A phenylalanine projects from a helix of the target, a helix-turn-helix domain-containing protein from Planctomycetota, and meets all three light-chain loops of a designed antibody Fv. Every structure and every effect on binding described here is computed rather than measured.

Target sequence: MNAWKRWLMQNNADNKLLLNVREAAGLLGISRSFLYELTAKPDFPVPPIQIGAKIMFNKRKWLKWIEMDCPKTREKFEQLQKVGK

Starting antibody: VH: EVQLQESGPSLVKPSQTLSLTCSVTGDSITEGDYSWIRKFPGNKLEYMGYIDSEGEPDYHPSLKSRISITRDTSKNQYYLQLNSVTTEDTATYYCASLRNLVWGAGTTVTVSS VL: DIVLTQSPATLSVTPGDSVSLSCRASQSILEALHWYQQKSHESPRLLIKYAEKLHSGIPSRFSGSGSGTDFTLSINSVETEDFGMYFCQQEYKDFRTFGGGTKLEIK

Folding the sequences together gives this model.
Amino acid sequence: MNAWKRWLMQNNADNKLLLNVREAAGLLGISRSFLYELTAKPDFPVPPIQIGAKIMFNKRKWLKWIEMDCPKTREKFEQLQKVGK
Amino acid sequence: EVQLQESGPSLVKPSQTLSLTCSVTGDSITEGDYSWIRKFPGNKLEYMGYIDSEGEPDYHPSLKSRISITRDTSKNQYYLQLNSVTTEDTATYYCASLRNLVWGAGTTVTVSS
Amino acid sequence: DIVLTQSPATLSVTPGDSVSLSCRASQSILEALHWYQQKSHESPRLLIKYAEKLHSGIPSRFSGSGSGTDFTLSINSVETEDFGMYFCQQEYKDFRTFGGGTKLEIK
Repeated sequence: MNAWKRWLMQNNADNKLLLNVREAAGLLGISRSFLYELTAKPDFPVPPIQIGAKIMFNKRKWLKWIEMDCPKTREKFEQLQKVGK
Repeated sequence: EVQLQESGPSLVKPSQTLSLTCSVTGDSITEGDYSWIRKFPGNKLEYMGYIDSEGEPDYHPSLKSRISITRDTSKNQYYLQLNSVTTEDTATYYCASLRNLVWGAGTTVTVSS
Repeated sequence: DIVLTQSPATLSVTPGDSVSLSCRASQSILEALHWYQQKSHESPRLLIKYAEKLHSGIPSRFSGSGSGTDFTLSINSVETEDFGMYFCQQEYKDFRTFGGGTKLEIK
């Protein structure tokens, strides 16, 4: 089990349900400004959640998206989640 | 409409602290990340660090021991302090908005005895 | 740090020529690359953001392309006001880095 999968299991146990922009970008190892650019695309796989003036992300979906090797579109992400039935 | 203007001394002696001010108009420094960048003689650019929308700074590892970036939100200004300067710190210093990708005009600082 | 290597260092052209400037990253940065122009004694001017997005107010003779590690800034029919320094900047990581620059000069 690689270090990334160990991190995922630990963070799921913390009962945190949402990620802010800093946390979501940190999980990808990218800048916050680039995260804003990526997530502004209408077909981005994990749509941002607007809470007041802030953008957040569903943690479970974010981690699942990363686990599936970051598919580029929502359609591809949904297809990958259906595979293995 | 976003404008940034650097101010501070043009000459600093070795071992002293370089202090610069960036005045920002047209946007609030609490709505984005703001950075300091310097251009050495010979056109090499170095990203020094930034202060984020919540006031938390982050620094290039090579400067971390002697750099400080702070702000005053009531004046819409942010600041650079670089301690223990040497002649190798002679450069043109820019402040820049990371959100708007807009730079100030720059201020040239010479470190010399 | 992510190293950006720009080539050529100097490009001498006649107005009306079309040119391409190269920026190569030491690792993939996806599309997180900006292009700037800087003339003597001026602040850098944003031309292209995120590899290919022309910034507002920049003439359409400028264009950007590339993804991953190899990026190109193209100038179709160089005009006299285009001479100066061009540099790329990555925004993939919080500690942004810059290329060494390409000087575009009159032949």

Numbering runs sequentially along each chain, and antibody residues are marked heavy or light. The target's phenylalanine, Phe34, lies against light Leu30, Ala32, Tyr50 and Tyr92. Nearby, light Glu91 through Asp94 run along the target from Gly29 to Ser33. Two salt bridges complete the starting interface, heavy Asp33 with target Arg32 and light Lys53 with target Glu37. Each variant is built from the best design so far, the baseline, and compared with it.

For the variant that changes heavy arginine 99 to tyrosine, the predicted affinity holds about steady. Neither side chain makes a lasting contact with the target from this position in CDR-H3, which fits the neutral result. The mutation is not kept.

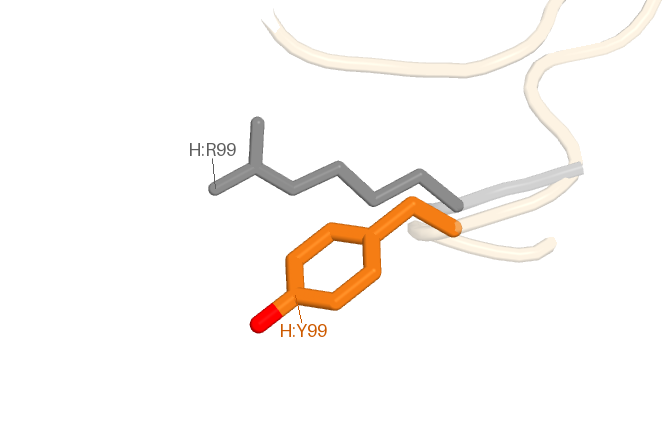
Heavy arginine 99 to tyrosine, with the old side chain gray and the new one orange; target residues, blue in close-ups, are too distant to be drawn here. Only one of the repeated predictions is pictured each time, with dashes for its possible hydrogen bonds; the text goes by what most predictions agree on, which may be fewer bonds.

The modelled affinity conferred by light tyrosine 92 to glutamate trails that of the baseline by a wide margin. This CDR-L3 tyrosine rests against target Ile30 and Phe34 and shares a backbone-to-backbone hydrogen bond with target Ser31. With glutamate, no reliable binding arrangement emerges, probably because a carboxylate is a poor partner for two nonpolar side chains.

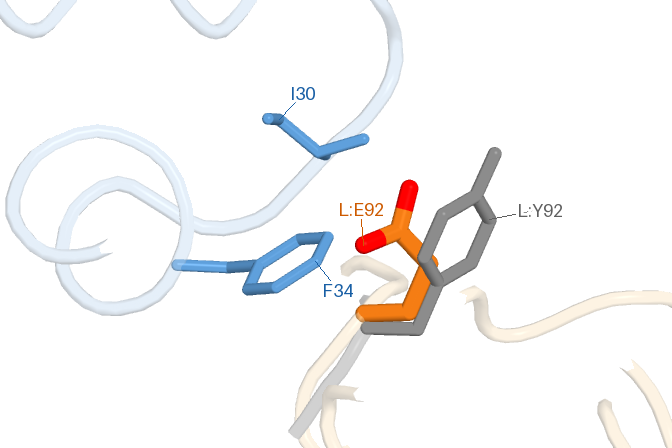
Light tyrosine 92 to glutamate, overlaid on the earlier design's pose, with target Ile30 and Phe34.

If the binder is given light tyrosine 92 to proline, it is expected to bind the target far worse. The position of the antibody again becomes uncertain. Proline offers little surface to target Ile30 and Phe34, and its ring may also distort the backbone that pairs with target Ser31.

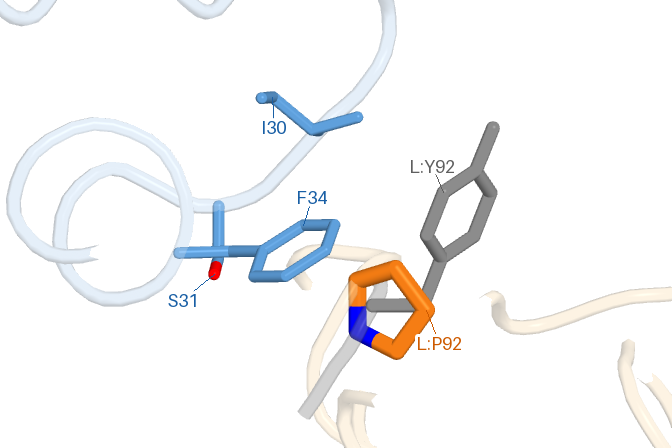
Light tyrosine 92 to proline, with target Ile30, Ser31 and Phe34.

For the variant combining light tyrosine 92 to arginine with light lysine 93 to arginine, the computed affinity declines steeply. In the baseline, light Lys93 hydrogen-bonds to the backbone of target Gly29, beside the tyrosine's nonpolar patch. The variant gives no trustworthy structure, and this comparison alone cannot divide the loss between the mutations.

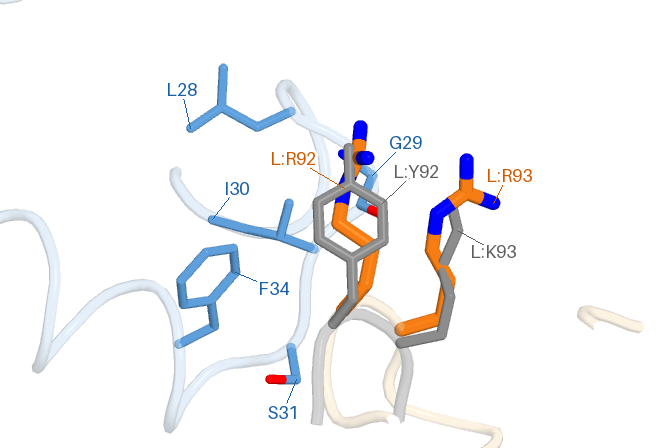
Light tyrosine 92 and lysine 93, each changed to arginine, with target Leu28 through Ser31 and Phe34.

The predicted affinity with light tyrosine 50 to serine falls far short of the baseline's. This CDR-L2 tyrosine lies against target Phe34 and Glu37 and hydrogen-bonds to the backbone of target Ser33. Serine retains a hydroxyl but presumably lacks the reach and surface for either job, and the complex is left poorly defined.

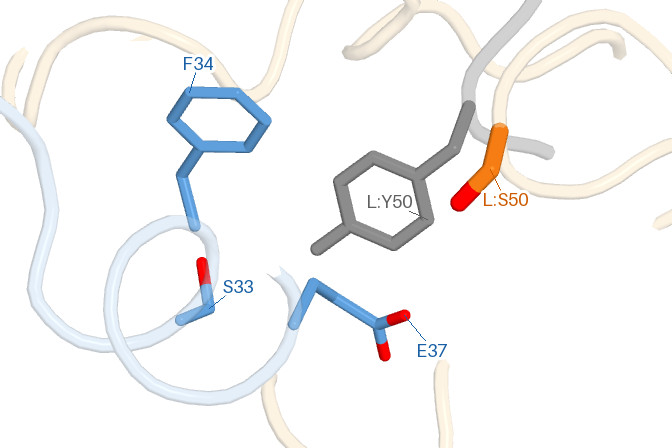
Light tyrosine 50 to serine, with target Ser33, Phe34 and Glu37.

Given light tyrosine 92 to arginine alone, the binder is predicted to bind worse, again without a settled position. Both charges now fare poorly beside target Ile30 and Phe34, suggesting a need for nonpolar surface. The loss is smaller than in the double mutant, so the arginine at light 93 probably adds harm in that pair.

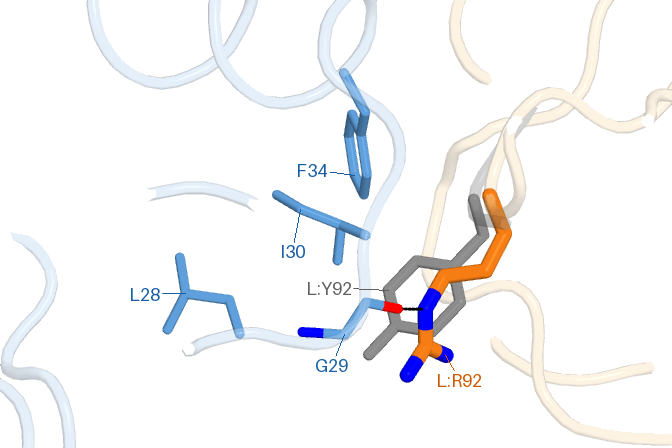
Light tyrosine 92 to arginine, with target Leu28, Gly29, Ile30 and Phe34.

For the variant pairing light leucine 30 to glycine with light lysine 53 to isoleucine, the modelled affinity drops sharply. Glycine removes a CDR-L1 side chain that touches target Phe34, and isoleucine removes the CDR-L2 charge that pairs with target Glu37. Either could be responsible, and no dependable structure is available to inspect. The starting design remains the baseline.

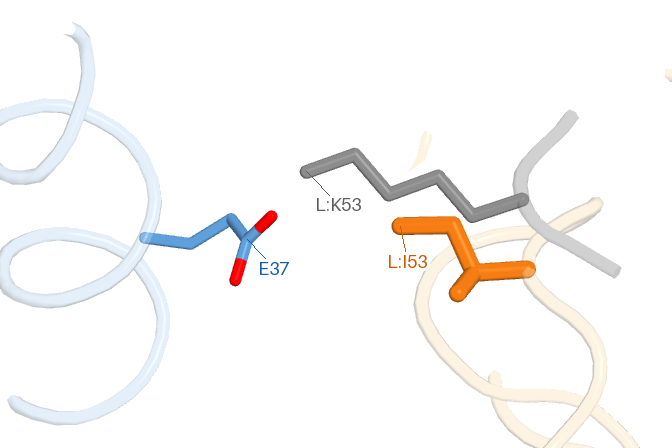
Light lysine 53 to isoleucine, with target Glu37.

The computed affinity conferred by heavy aspartate 33 to methionine together with light aspartate 94 to glutamate exceeds that of the baseline. In CDR-H1, methionine gives up the salt bridge to target Arg32 and lies against that residue instead. In CDR-L3, glutamate keeps the aspartate's contact with target Ser31 and, being one methylene longer, seems able to reach further: it forms a salt bridge with target Arg32 and a hydrogen bond to its backbone.

Unmutated residues gain contacts too. Heavy Tyr50 hydrogen-bonds to target Arg32, heavy Glu54 pairs with target Lys54, and light Glu31 meets target Phe34. An arginine has a nonpolar stem and a charged tip, so a mixture of packing and polar partners plausibly suits it, although neither mutation can be credited separately. Both enter the baseline.

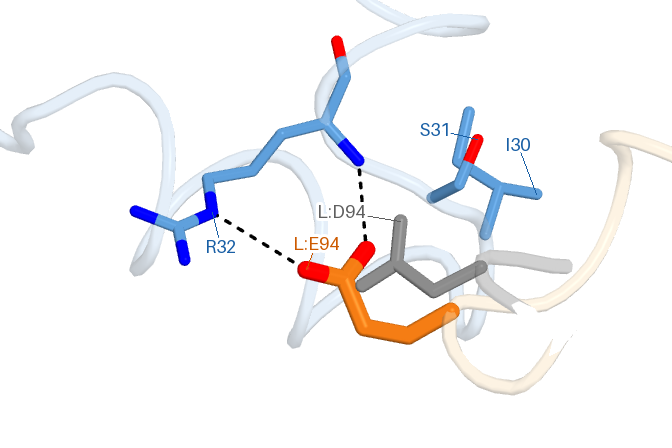
Light aspartate 94 to glutamate, with target Ile30, Ser31 and Arg32.

If the binder is given heavy leucine 98 to valine, it is expected to bind better. Both side chains only graze target Ser33 from CDR-H3, so the contacts do not explain the gain. The valine is carried forward.

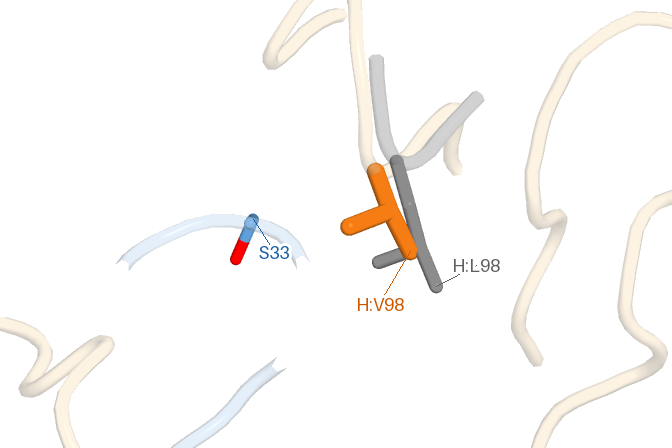
Heavy leucine 98 to valine, with target Ser33.

For the variant combining light isoleucine 29 to proline with light tyrosine 50 to histidine, the predicted affinity declines greatly. The isoleucine only brushes target Phe34, but proline could reshape CDR-L1. Histidine, shorter and more polar than tyrosine, may cover target Phe34 less well and miss the backbone of target Ser33. The complex is too uncertain to tell these possibilities apart, and neither mutation is kept.

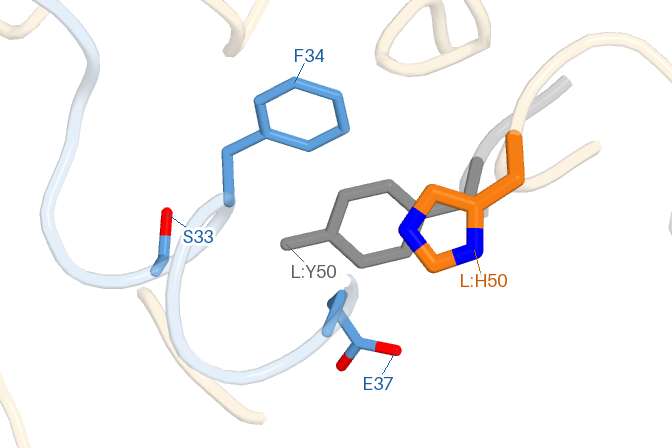
Light tyrosine 50 to histidine, with target Ser33, Phe34 and Glu37.

The modelled affinity conferred by heavy arginine 99 to tyrosine exceeds that of the current baseline. The arginine still has no stable partner on the target, but the tyrosine settles against target Ser33 and Tyr36, extending the interface along the helix. Since the same mutation is neutral in the starting design, one or more of the intervening changes presumably helps position the ring. Heavy Tyr99 joins the baseline.

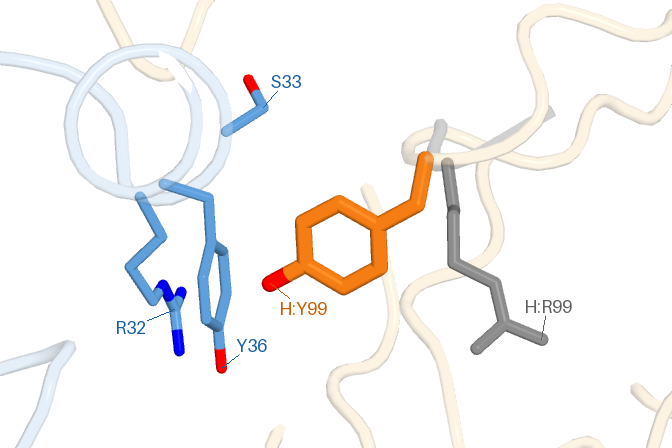
Heavy arginine 99 to tyrosine, with target Arg32, Ser33 and Tyr36.

If the binder is given heavy tyrosine 99 to tryptophan, it is predicted to bind far worse. Tryptophan meets the same target residues, Ser33 and Tyr36, so no missing contact accounts for the loss. Its bulkier double ring may fit the space less comfortably.

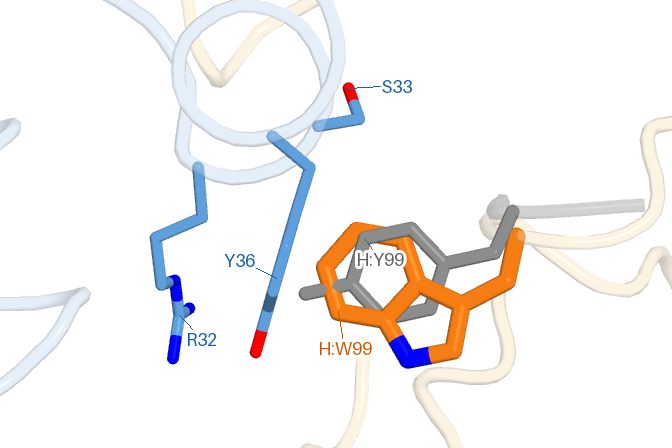
Heavy tyrosine 99 to tryptophan, with target Arg32, Ser33 and Tyr36.

For the light tyrosine 92 to phenylalanine variant, the computed affinity holds about steady. The ring still rests against target Ile30 and Phe34, and the backbone still pairs with target Ser31. Set beside glutamate, proline and arginine, this suggests that the aromatic ring matters and the hydroxyl is dispensable. The baseline keeps its tyrosine.

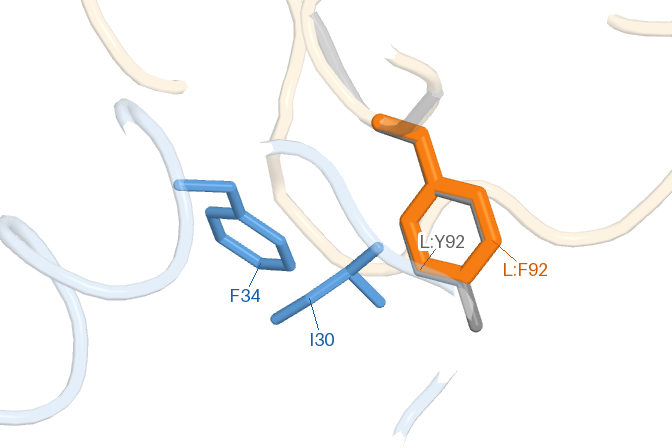
Light tyrosine 92 to phenylalanine, with target Ile30 and Phe34.

The predicted affinity conferred by heavy methionine 33 to arginine trails far behind the baseline's, and the antibody finds no definite placement. Aspartate pairs with target Arg32 from this position and methionine lies against it, whereas a second arginine probably repels it.

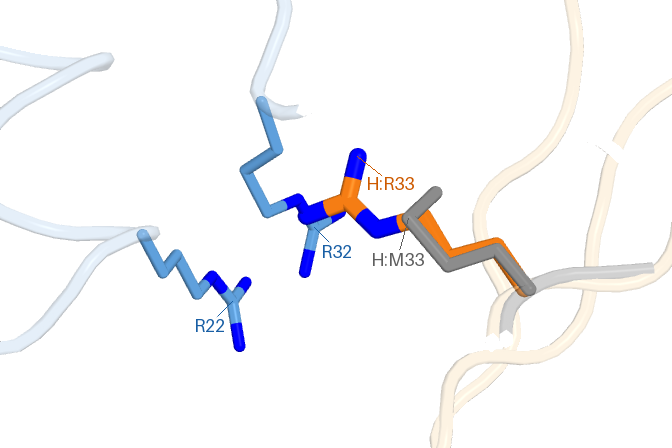
Heavy methionine 33 to arginine, overlaid on the earlier design's pose, with target Arg22 and Arg32.

Given light isoleucine 29 to phenylalanine, the binder is expected to bind much worse, with no reliable structure for the complex. The isoleucine's glancing contact with target Phe34 hardly explains this. It may instead support CDR-L1 from within, where a larger side chain could displace the neighbors that face the target.

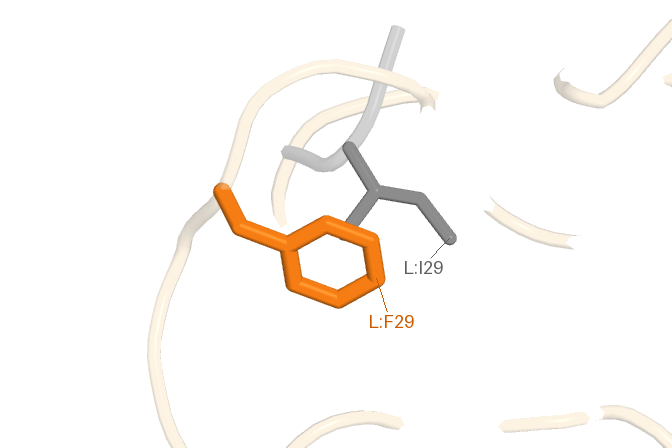
Light isoleucine 29 to phenylalanine, with no target residue near enough to be drawn.

For the light arginine 96 to glutamine variant, the modelled affinity falls steeply. This CDR-L3 arginine hydrogen-bonds to target Ser33, which glutamine scarcely reaches. An amide can also donate hydrogen bonds, so the position seems to need the arginine's length or charge as well.

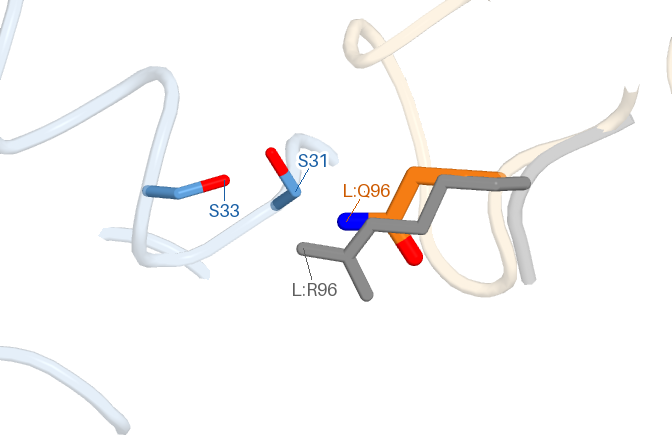
Light arginine 96 to glutamine, with target Ser31 and Ser33.

The computed affinity conferred by light tyrosine 50 to methionine trails that of the baseline. Methionine preserves the packing against target Phe34 and Glu37 but loses the hydrogen bond to the backbone of target Ser33, and a new salt bridge from light Lys49 to target Glu37 does not make up the difference. The loss is milder than with serine, though on a different baseline, suggesting that both the tyrosine's bulk and its hydrogen bond contribute.

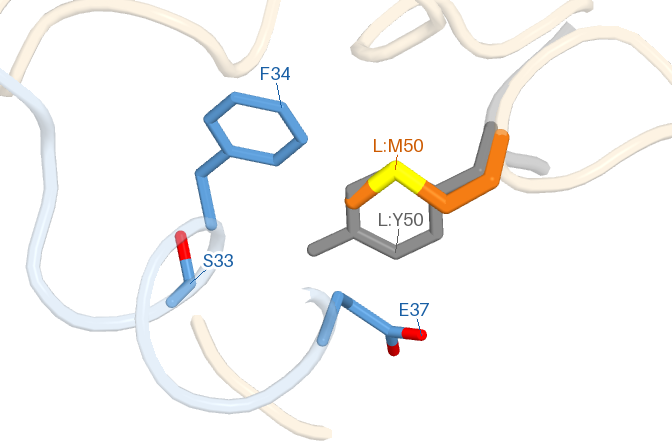
Light tyrosine 50 to methionine, with target Ser33, Phe34 and Glu37.

If the binder is given light arginine 96 to phenylalanine, it is predicted to bind far worse. The ring lies against target Ser31 but cannot replace the hydrogen bond to target Ser33. Other hydrogen bonds disappear too: heavy Tyr50 to target Arg32, light Tyr50 to the backbone of target Ser33, and light Lys93 to the backbone of target Gly29. Heavy Asp58 gains salt bridges with target Arg22 and Arg32, so the interface appears to shift into a less favorable arrangement. The arginine stays.

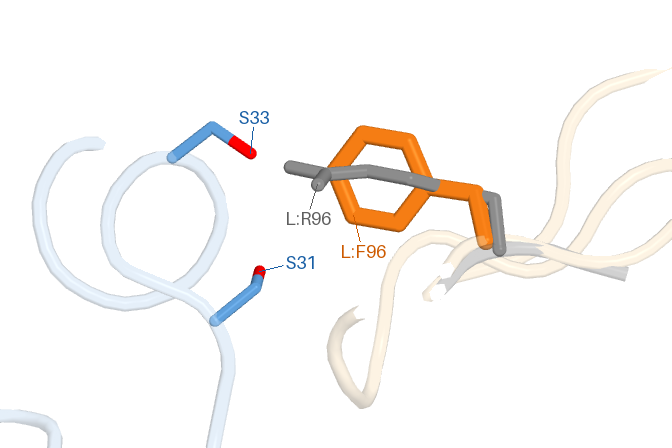
Light arginine 96 to phenylalanine, with target Ser31 and Ser33.

The best design carries heavy aspartate 33 to methionine, heavy leucine 98 to valine, heavy arginine 99 to tyrosine and light aspartate 94 to glutamate. It is predicted to bind far better than the starting antibody, and its interface is modelled with confidence.

Final antibody: VH: EVQLQESGPSLVKPSQTLSLTCSVTGDSITEGMYSWIRKFPGNKLEYMGYIDSEGEPDYHPSLKSRISITRDTSKNQYYLQLNSVTTEDTATYYCASVYNLVWGAGTTVTVSS VL: DIVLTQSPATLSVTPGDSVSLSCRASQSILEALHWYQQKSHESPRLLIKYAEKLHSGIPSRFSGSGSGTDFTLSINSVETEDFGMYFCQQEYKEFRTFGGGTKLEIK

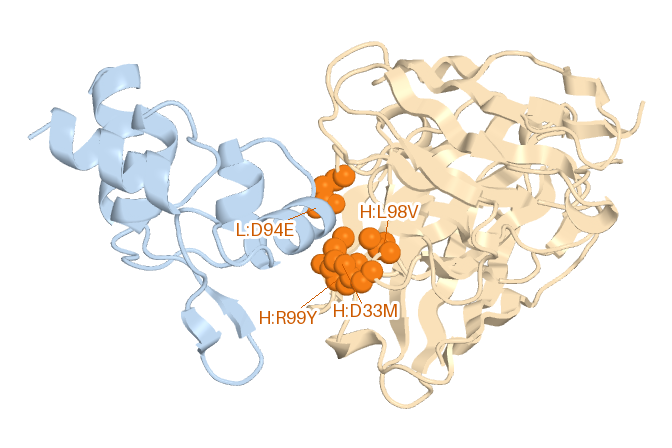
The whole final complex, with the target pale blue, the antibody pale orange and the side chains that differ from the start as orange spheres.

The predictions favor a binder that surrounds target Phe34 with aromatic and nonpolar surface: tyrosine at light 50 and tyrosine or phenylalanine at light 92, with light Leu30 and Ala32 alongside. Target Arg32 is best met by a mixture, with heavy Met33 packing against it, light Glu94 and heavy Asp52 supplying negative charge, and heavy Tyr50 adding a hydrogen bond. Target Ser33 takes hydrogen bonds from light Glu91 and Arg96 and, together with target Tyr36, the ring of heavy Tyr99, which helps once the other retained mutations are present. Valine is preferred to leucine at heavy 98. Around this core, light Lys53, light Glu31 and heavy Glu54 pair with target Glu37, Lys41 and Lys54, respectively.

The predictions disfavor charge or proline at light 92, serine or methionine at light 50, and a positive charge at heavy 33. They also argue against replacing light Arg96, and against larger side chains at heavy 99 and light 29.